# Side-chain substitutions in a minibinder against a leucine-rich repeat protein

The target was a leucine-rich repeat domain-containing protein from Eubacteriales.

Target sequence: MKKLISLFTALSLLMSTLPAQAGSPEISDLLTEYYKERQELPFGLTEDELTCVDGVLYGRDILLLYPKERADACFVIPDGIGYVWDFAFMGNDSLEKVVVPDSCKILGAFAFWACSNLAEVEFGANSELLIVDDFCFSECYALQQIRLPDSVYLIGEAAFSYMPLHQFVFPEKIVFIGDQLFWGTPVTELTFHAWSLPQYIGSEYFSIDDDDAEYRITLPFDADADRYLGNAEYVMQKENVTVLFCEDTDMPEDE

Starting binder sequence: MKRRRIKEALQFVIEEEEKGDDPEILQMLKELYAAADDLEEEELFDRFKKFFKKRYKNRMERAK

In silico complex, binder last:
């Protein structure tokens, strides 16, 4: 039982079962026991760095947990949050829109996994986002489009698996594209920026396996098509596949 | 805290697979859930990700 209690739930339980004396030695002993059973708080957080606002648990600039009890259709992640932690919104069935602040650098692994009604993820024009981690939007069955900020350099394995996504534009500064990125996702239009030079392109990140679909793939200027398509000669001969290459005049200035 | 969230995710998927007809996948899930408290958190997470990739690959093969 104690091993399964979240930090928020543990604090609520302690408050509900004790006299009206906050900070007693008994409360401190119980919190110590919960931490031992659940190991250390992530990131070196201490208890006095935790804040709960309307059920949402934060630690420093980290959104740790969005509770299942909240039924909001739209949530604006507070300015100053730099990291949406792993599993933070896992399995939320009410959320339709999330607004990610410019300060956010990391969307954690499984952070929005199985958010079945999530239809919109908003990023600002000055987004500092760097990482969309493994399985981050996997099984977001209502998310028909997502445009990542061009600052993103890492997209984790299966991050866009089992989504109703038909087209995707890779961020300009992309370096790492995880394995099986679009597994179970019907992407048919795939676009890279002219001067993108990803250093890792994951196995099975993209598949051309529906003969009834029309595929359009735009590769970086002068790209080695085999890196992006596997057997490029075979792929480019298919009647339902169009492969284009960007022009060299689209080079980004800050590279 | 991540261990707890992984266990919740495992339980959710176990309930889905009990409605299905893949007893090998279901058994693998139950074994991982039973071992969850005995594994280091990083190893548990790595096995959890590996399971999802296997489950997804099976789902893709059945959709053919």
């Amino acid at each position: 039982m104690k091993k399964l209690i979240s930090l928020f739930t543990a604090l609520s339980l302690l408050m509900s079962t004790l006299p009206a004396q906050a900070g007693s030695p008994e409360i401190s002993d119980l919190l110590t026991e919960y931490y031992k059973e659940r190991q250390e708080l992530p990131f070196g957080l201490t208890e006095d760095e935790l804040t709960c606002v309307d059920g949402v648990l934060y630690g420093r600039d980290i959104l740790l947990l969005y509770p299942k009890e909240r039924a909001d259709a739209c949530f604006v992640i507070p300015d100053g949050i730099g990291y949406v932690w792993d599993f933070a919104f896992m399995g939320n069935d009410s959320l339709e829109k999330v607004v990610v602040p410019d300060s956010c650098k990391i969307l954690g692994a499984f952070a929005f996994w199985a958010c079945s009604n999530l239809a919109e993820v908003e990023f600002g024009a000055n987004s500092e986002l760097l990482i969309v981690d493994d399985f981050c939007f996997s099984e977001c069955y209502a998310l028909q489009q997502i445009r990542l900020p061009d600052s993103v350099y890492l997209i984790g394995e299966a991050a866009f698996s089992y989504m109703p996504l038909h087209q995707f534009v890779f961020p300009e500064k992309i370096v790492f594209i995880g394995d099986q990125l679009f597994w179970g996702t019907p992407v048919t239009e795939l676009t890279f920026h002219a001067w993108s030079l990803p250093q890792y392109i994951g196995s099975e990140y993209f598949s051309i396996d529906d003969d009834d679909a029309e595929y359009r793939i735009t590769l970086p200027f002068d790209a080695d098509a085999d890196r992006y398509l596997g057997n490029a000669e075979y792929v480019m001969q298919k009647e339902n596949v169009t492969v284009l290459f960007c022009e060299d005049t689209d080079m980004p200035e800050d590279e | 805290m991540k261990r707890r969230r992984i266990k919740e995710a495992l339980q959710f998927v176990i309930e889905e697979e009990e409605k299905g007809d893949d007893p090998e996948i279901l058994q693998m899930l139950k074994e991982l859930y039973a071992a969850a408290d005995d594994l280091e958190e990083e190893e548990l997470f790595d096995r959890f990700k590996k399971f999802f990739k296997k489950r997804y690959k099976n789902r893709m093969e059945r959709a053919k």

All structures and changes in binding described here were computed, and none was measured.

## 1. R5K

Binder R5, in helix 1, lay against target L65, F87 and M90 and hydrogen-bonded to the F87 backbone. With lysine there, predicted affinity was much lower than for the starting design. No reliable pose emerged, so it can only be inferred that lysine replaced the broad guanidinium group poorly in this setting.

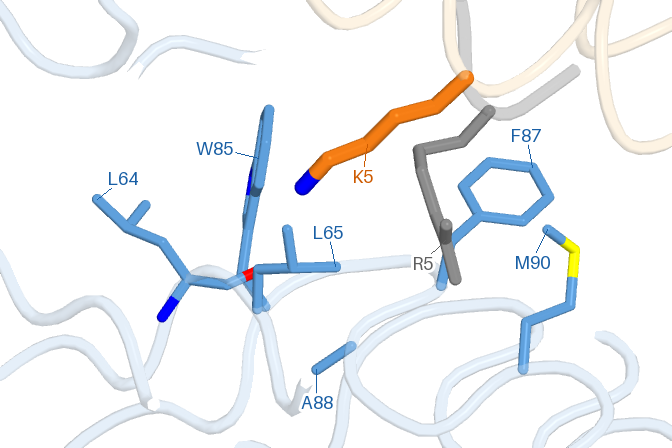
R5K overlaid on the earlier pose, with the old side chain gray, the new one orange, and target residues including L65, F87 and M90 blue. In every panel, a dashed line is a polar contact in that particular model; the discussion ignores those that don't recur across predictions.

## 2. F52I

In helix 3, binder F52 met the target's aromatic F110, W113 and F135. Isoleucine lowered predicted affinity and left the binding geometry uncertain. A short, β-branched side chain may not have reached far enough into this cluster.

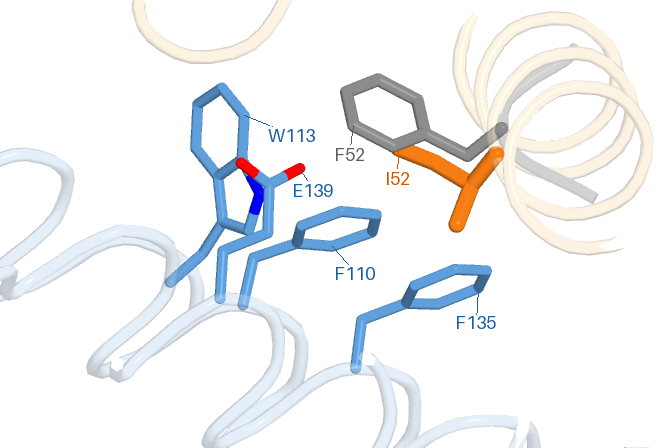
F52I overlaid on the earlier pose, near target F110, W113 and F135.

## 3. R4E + F45H

Binder R4 touched target I5 and S6, while binder F45 rested on target F87 and F110. Predicted affinity fell steeply, and the variant could not be placed with confidence. Polar histidine may have suited the aromatic patch poorly, though this pair alone could not assign the loss.

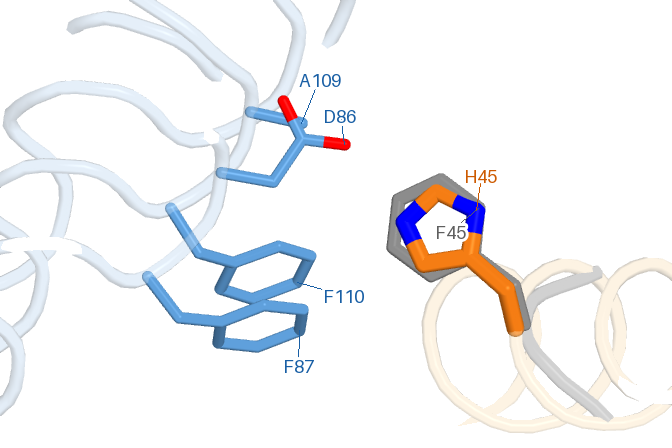
F45H overlaid on the earlier pose, beside target F87 and F110.

## 4. M60S

Near the binder's C-terminus, M60 leaned on target W183. The serine variant had much lower predicted affinity and no dependable pose. A small hydroxyl side chain probably could not cover the indole as methionine had.

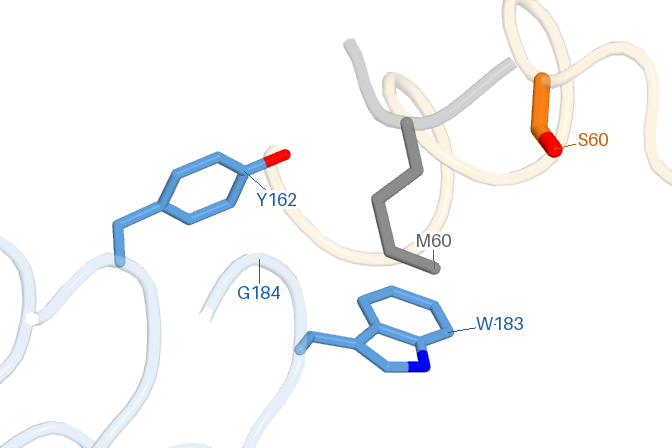
M60S overlaid on the earlier pose, near target Y162, W183 and G184.

## 5. F45D + R55H

Binder F45 contacted target F87 and F110, and binder R55 formed a salt bridge with target E139. Replacing both left predicted affinity far lower, without a trustworthy complex. Placing a carboxylate against aromatic rings and weakening an ion pair were both plausible costs.

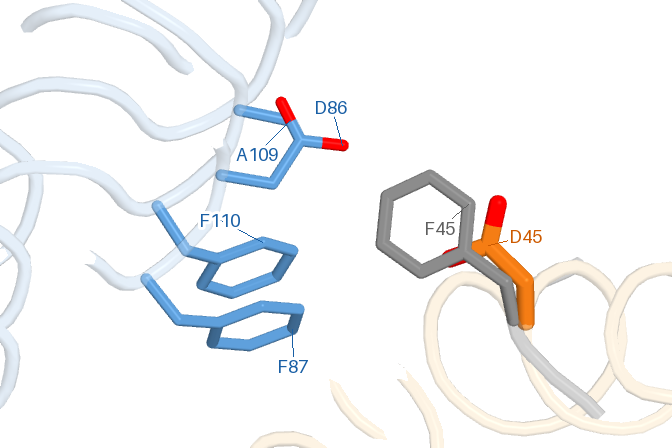
F45D overlaid on the earlier pose, beside target D86, F87 and F110.

## 6. R4E

Binder R4, which lay against target I5 and S6, was now replaced alone. Predicted affinity was higher, and this variant succeeded the starting design as the running best. E4 only grazed target S6, so the contacts did not explain the gain. The result pointed to F45H as the liability in variant 3.

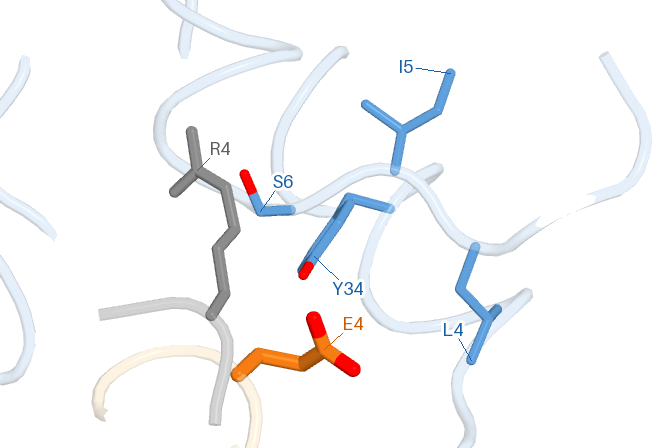
R4E beside target I5 and S6.

## 7. F12M

Binder F12, in helix 1, rested against target W113. Methionine raised predicted affinity and was carried forward with E4. M12 reached both M90 and W113 of the target, suggesting that a flexible chain followed this surface better than a rigid ring. Elsewhere, binder E8 gained a salt bridge to target K68, and binder K49 lost its packing against target D134.

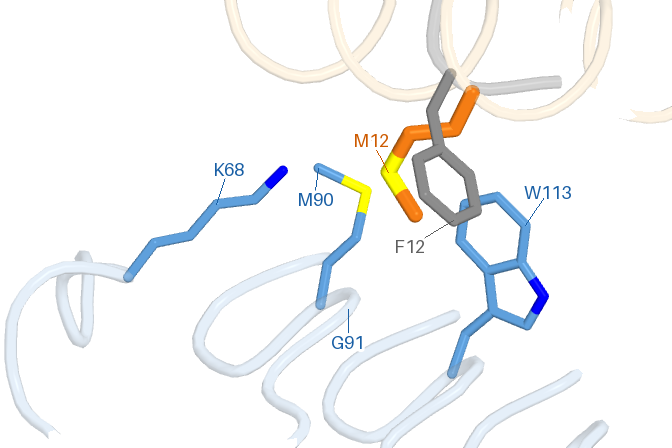
F12M with target K68, M90 and W113.

## 8. A9V

The methyl group of binder A9 sat against target F87 and W113. Predicted affinity with valine was far below that of the running best. V9 touched target M90 and W113, while binder M12 lost its contact with M90. The extra bulk probably disturbed the close seating of helix 1.

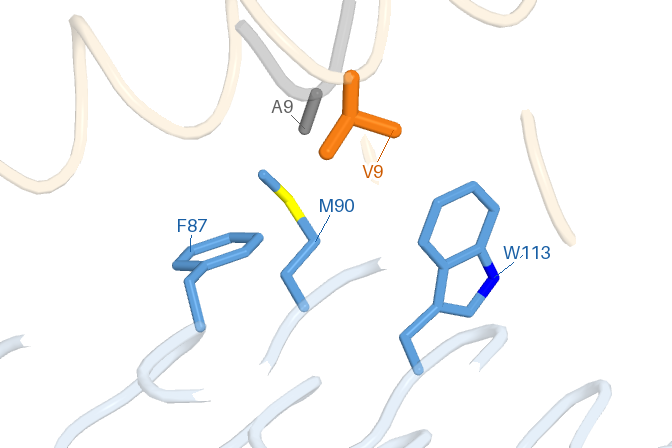
A9V among target F87, M90 and W113.

## 9. M1F + R5L

Binder M1 touched target P42 and W85, and binder R5 engaged target F87 through packing and a hydrogen bond to its backbone. The pair gave much lower predicted affinity. F1 met target L7, L57, L64 and W85, and L5 met target W85, F87 and M90. These nonpolar contacts may not have repaid the lost hydrogen bond, but neither substitution was tested alone.

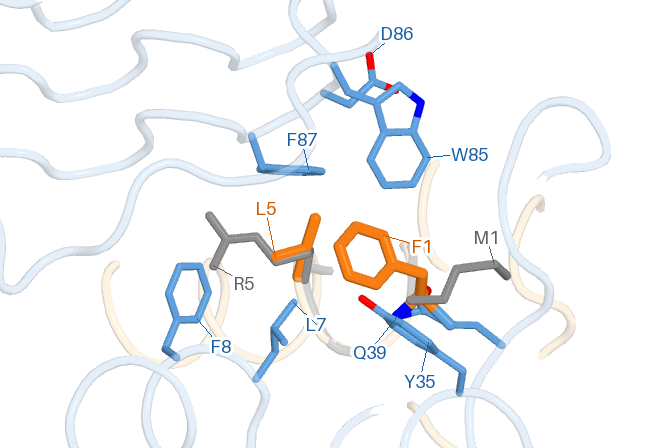
M1F + R5L near target L7, W85 and F87.

## 10. M1F + F45H

Binder M1 lay on target P42 and W85, and binder F45 on target F87 and F110. Predicted affinity dropped sharply, and no convincing pose was found. The loss was consistent with a need for a nonpolar ring at position 45, although M1F may have contributed.

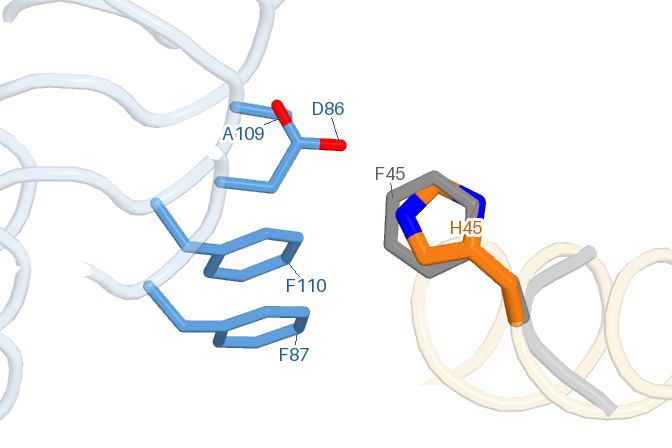
F45H overlaid on the earlier pose, near target F87, A109 and F110.

## 11. A9F + M12I

Binder A9 contacted target F87 and W113, and one turn along the helix, M12 contacted target M90 and W113. This variant was much lower in predicted affinity, with its placement unresolved. Crowding at position 9 would fit the valine result, but an effect of branching at position 12 could not be excluded.

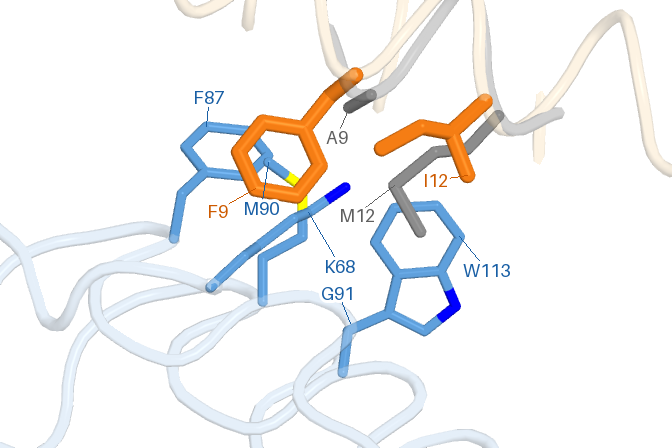
A9F + M12I overlaid on the earlier pose, near target F87, M90 and W113.

## 12. F45Y + Y56R

Binder F45 touched target F87 and F110. Binder Y56 nestled among target F135, E139, S161, Y162 and W183, with hydrogen bonds to S138 and E139. A large fall in predicted affinity followed the two substitutions. Y45 kept both aromatic partners, whereas R56 made only a backbone hydrogen bond to target Y162, making position 56 the likelier cause.

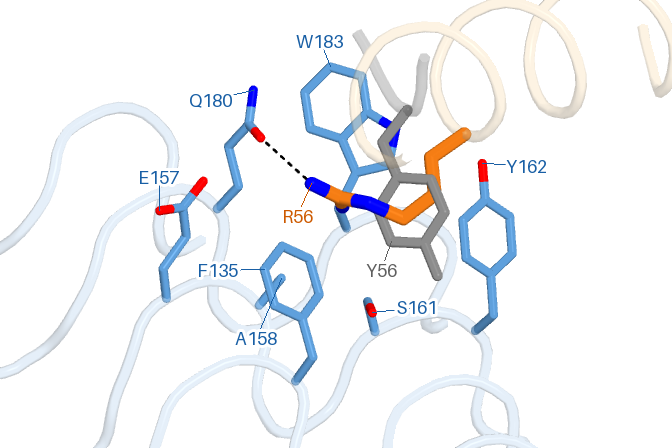
Y56R among target F135, S161, Y162 and W183.

## 13. F52M + R59M

Binder F52 lay against target F110, W113 and F135, and binder R59 against target Y162. Predicted affinity rose, and both methionines joined E4 and M12 in the running best.

M52 retained target W113 and F135, and M59 retained Y162. Binder M60 gained a backbone hydrogen bond to Y162, while binder M1 and K49 picked up target Y35 and D134, respectively. Unlike isoleucine, unbranched methionine may have preserved enough reach at position 52, but the credit could not be divided between the substitutions.

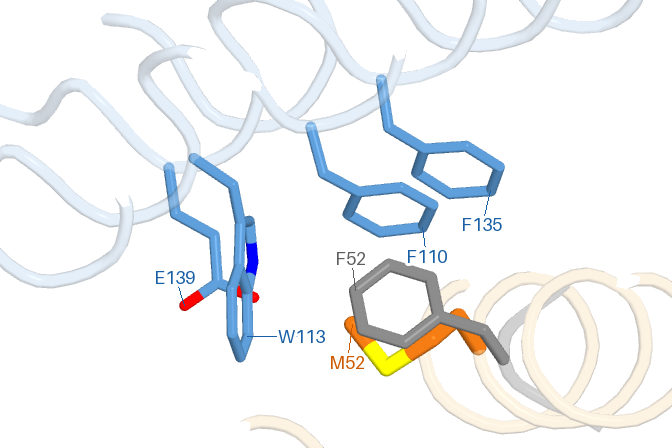
F52M beside target F110, W113 and F135.

## 14. R5K

In the running best, binder R5 touched target L65 and F87 without its original hydrogen bond. Lysine left predicted affinity essentially unchanged and was not kept. K5 hydrogen-bonded to the backbone of target L64 and D86 and lay along W85 and F87. The contrast with variant 1 suggested that tolerance for lysine depended on the rest of the binder.

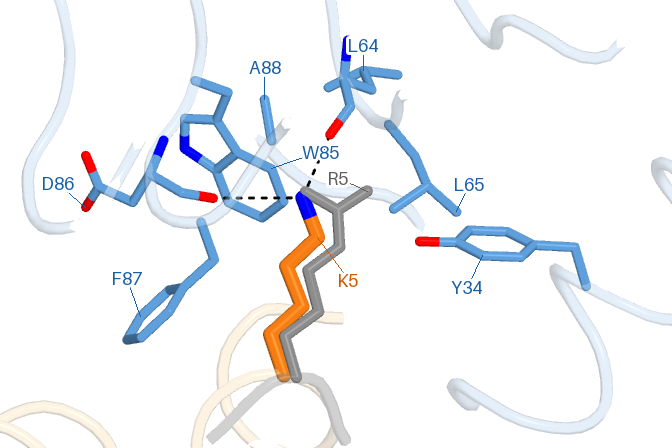
R5K near target L64, W85, D86 and F87.

## 15. E8R + M59V

Binder E8 rested on target M90, and binder M59 on target Y162. Together the substitutions lowered predicted affinity greatly. Both contacts persisted, but R8 brought a positive charge near target K68, and binder M60 lost its hydrogen bond to target Y162 and its contact with G184. Repulsion, a loosened helix end or both could have been responsible.

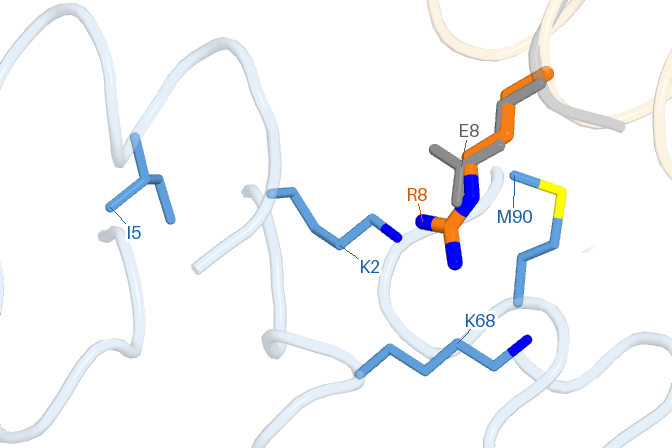
E8R near target K68 and M90.

## 16. R5V + E8G

Binder R5 contacted target L65 and F87, and binder E8 contacted target M90. Predicted affinity was far lower for the pair. V5 touched target F87 and M90, while G8 scarcely reached M90. Both residues were shorter and less favorable to a helix than those they replaced, so helix 1 may have lost both reach and stability.

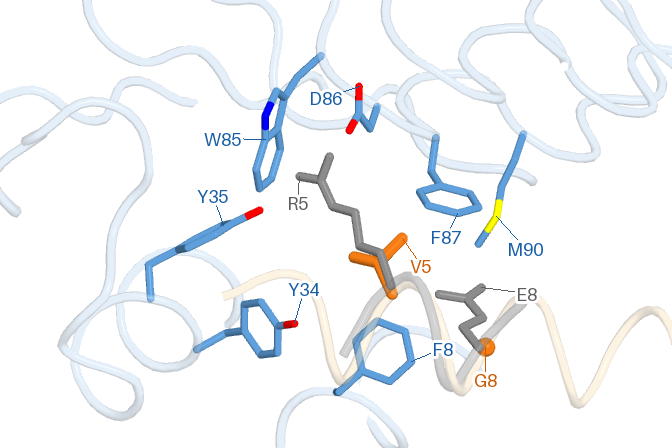
R5V + E8G near target W85, F87 and M90.

## 17. K53L

Binder K53 lay against target F135 and E157, forming a salt bridge with E157 and a hydrogen bond with Q180. Predicted affinity was about the same with leucine, and the running best kept lysine. L53 fitted against target F135, E157, Q180 and W183, so added packing apparently offset the lost polar bonds.

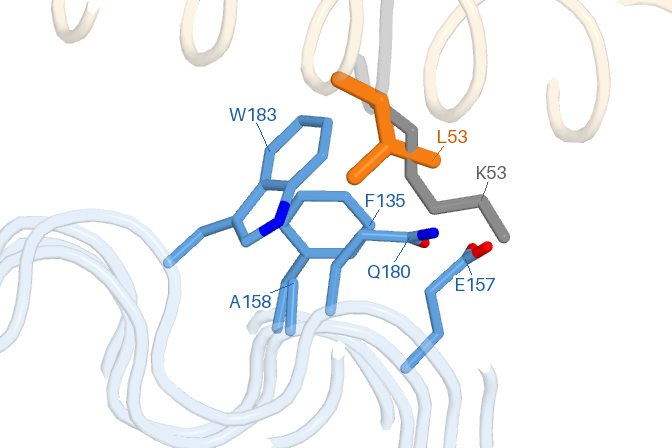
K53L among target F135, E157, Q180 and W183.

## 18. Y56R

Binder Y56 still occupied the site lined by target F135, S161, Y162 and W183, hydrogen-bonding to S138 and E139. Arginine alone made predicted affinity much lower. R56 kept the three aromatic neighbors and the backbone bond to Y162, but lost the bonds to S138 and E139. The site seemed to favor a ring tipped with a hydroxyl, which supported the reading of variant 12.

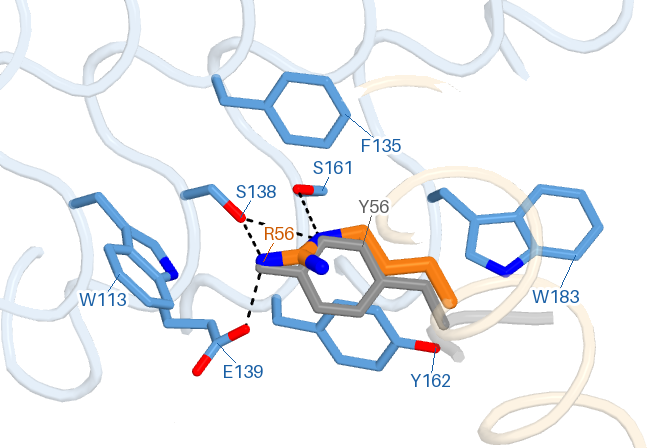
Y56R with target F135, S138, E139, Y162 and W183.

## The final design and what the target favors

The best design was variant 13, carrying R4E + F12M + F52M + R59M. Its predicted affinity was much higher than that of the start, and its interface was modelled with confidence.

Final binder sequence: MKRERIKEALQMVIEEEEKGDDPEILQMLKELYAAADDLEEEELFDRFKKFMKKRYKNMMERAK

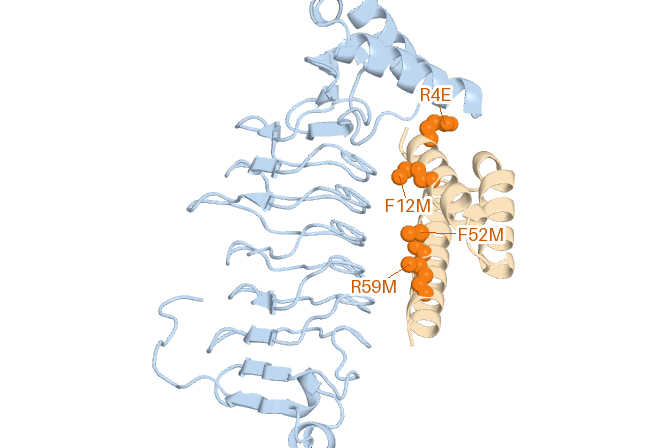
The final complex, with the target pale blue, the binder pale orange and side chains that differ from the start as orange spheres.

The predictions favored a binder that covered the target's aromatic surface with two helices. On helix 1, this meant a small A9 against target F87 and W113, and a flexible M12 spanning target M90 and W113. Binder position 5 did best with a long, basic side chain, arginine more dependably than lysine, while position 4 preferred glutamate to arginine despite little contact.

On helix 3, the predictions favored F45 against target F87 and F110, a long nonpolar residue at position 52, Y56 bonded to target S138 and E139, and M60 against target W183. Methionine at binder position 59 was favorable alongside M52, and position 53 accepted lysine or leucine.

The clearest things to avoid in the binder were added bulk at position 9, isoleucine at 52, arginine at 56 and serine at 60. Histidine or aspartate at 45, aliphatic residues at 5, and arginine or glycine at 8 also accompanied much lower predicted affinity, though that evidence came only from paired substitutions.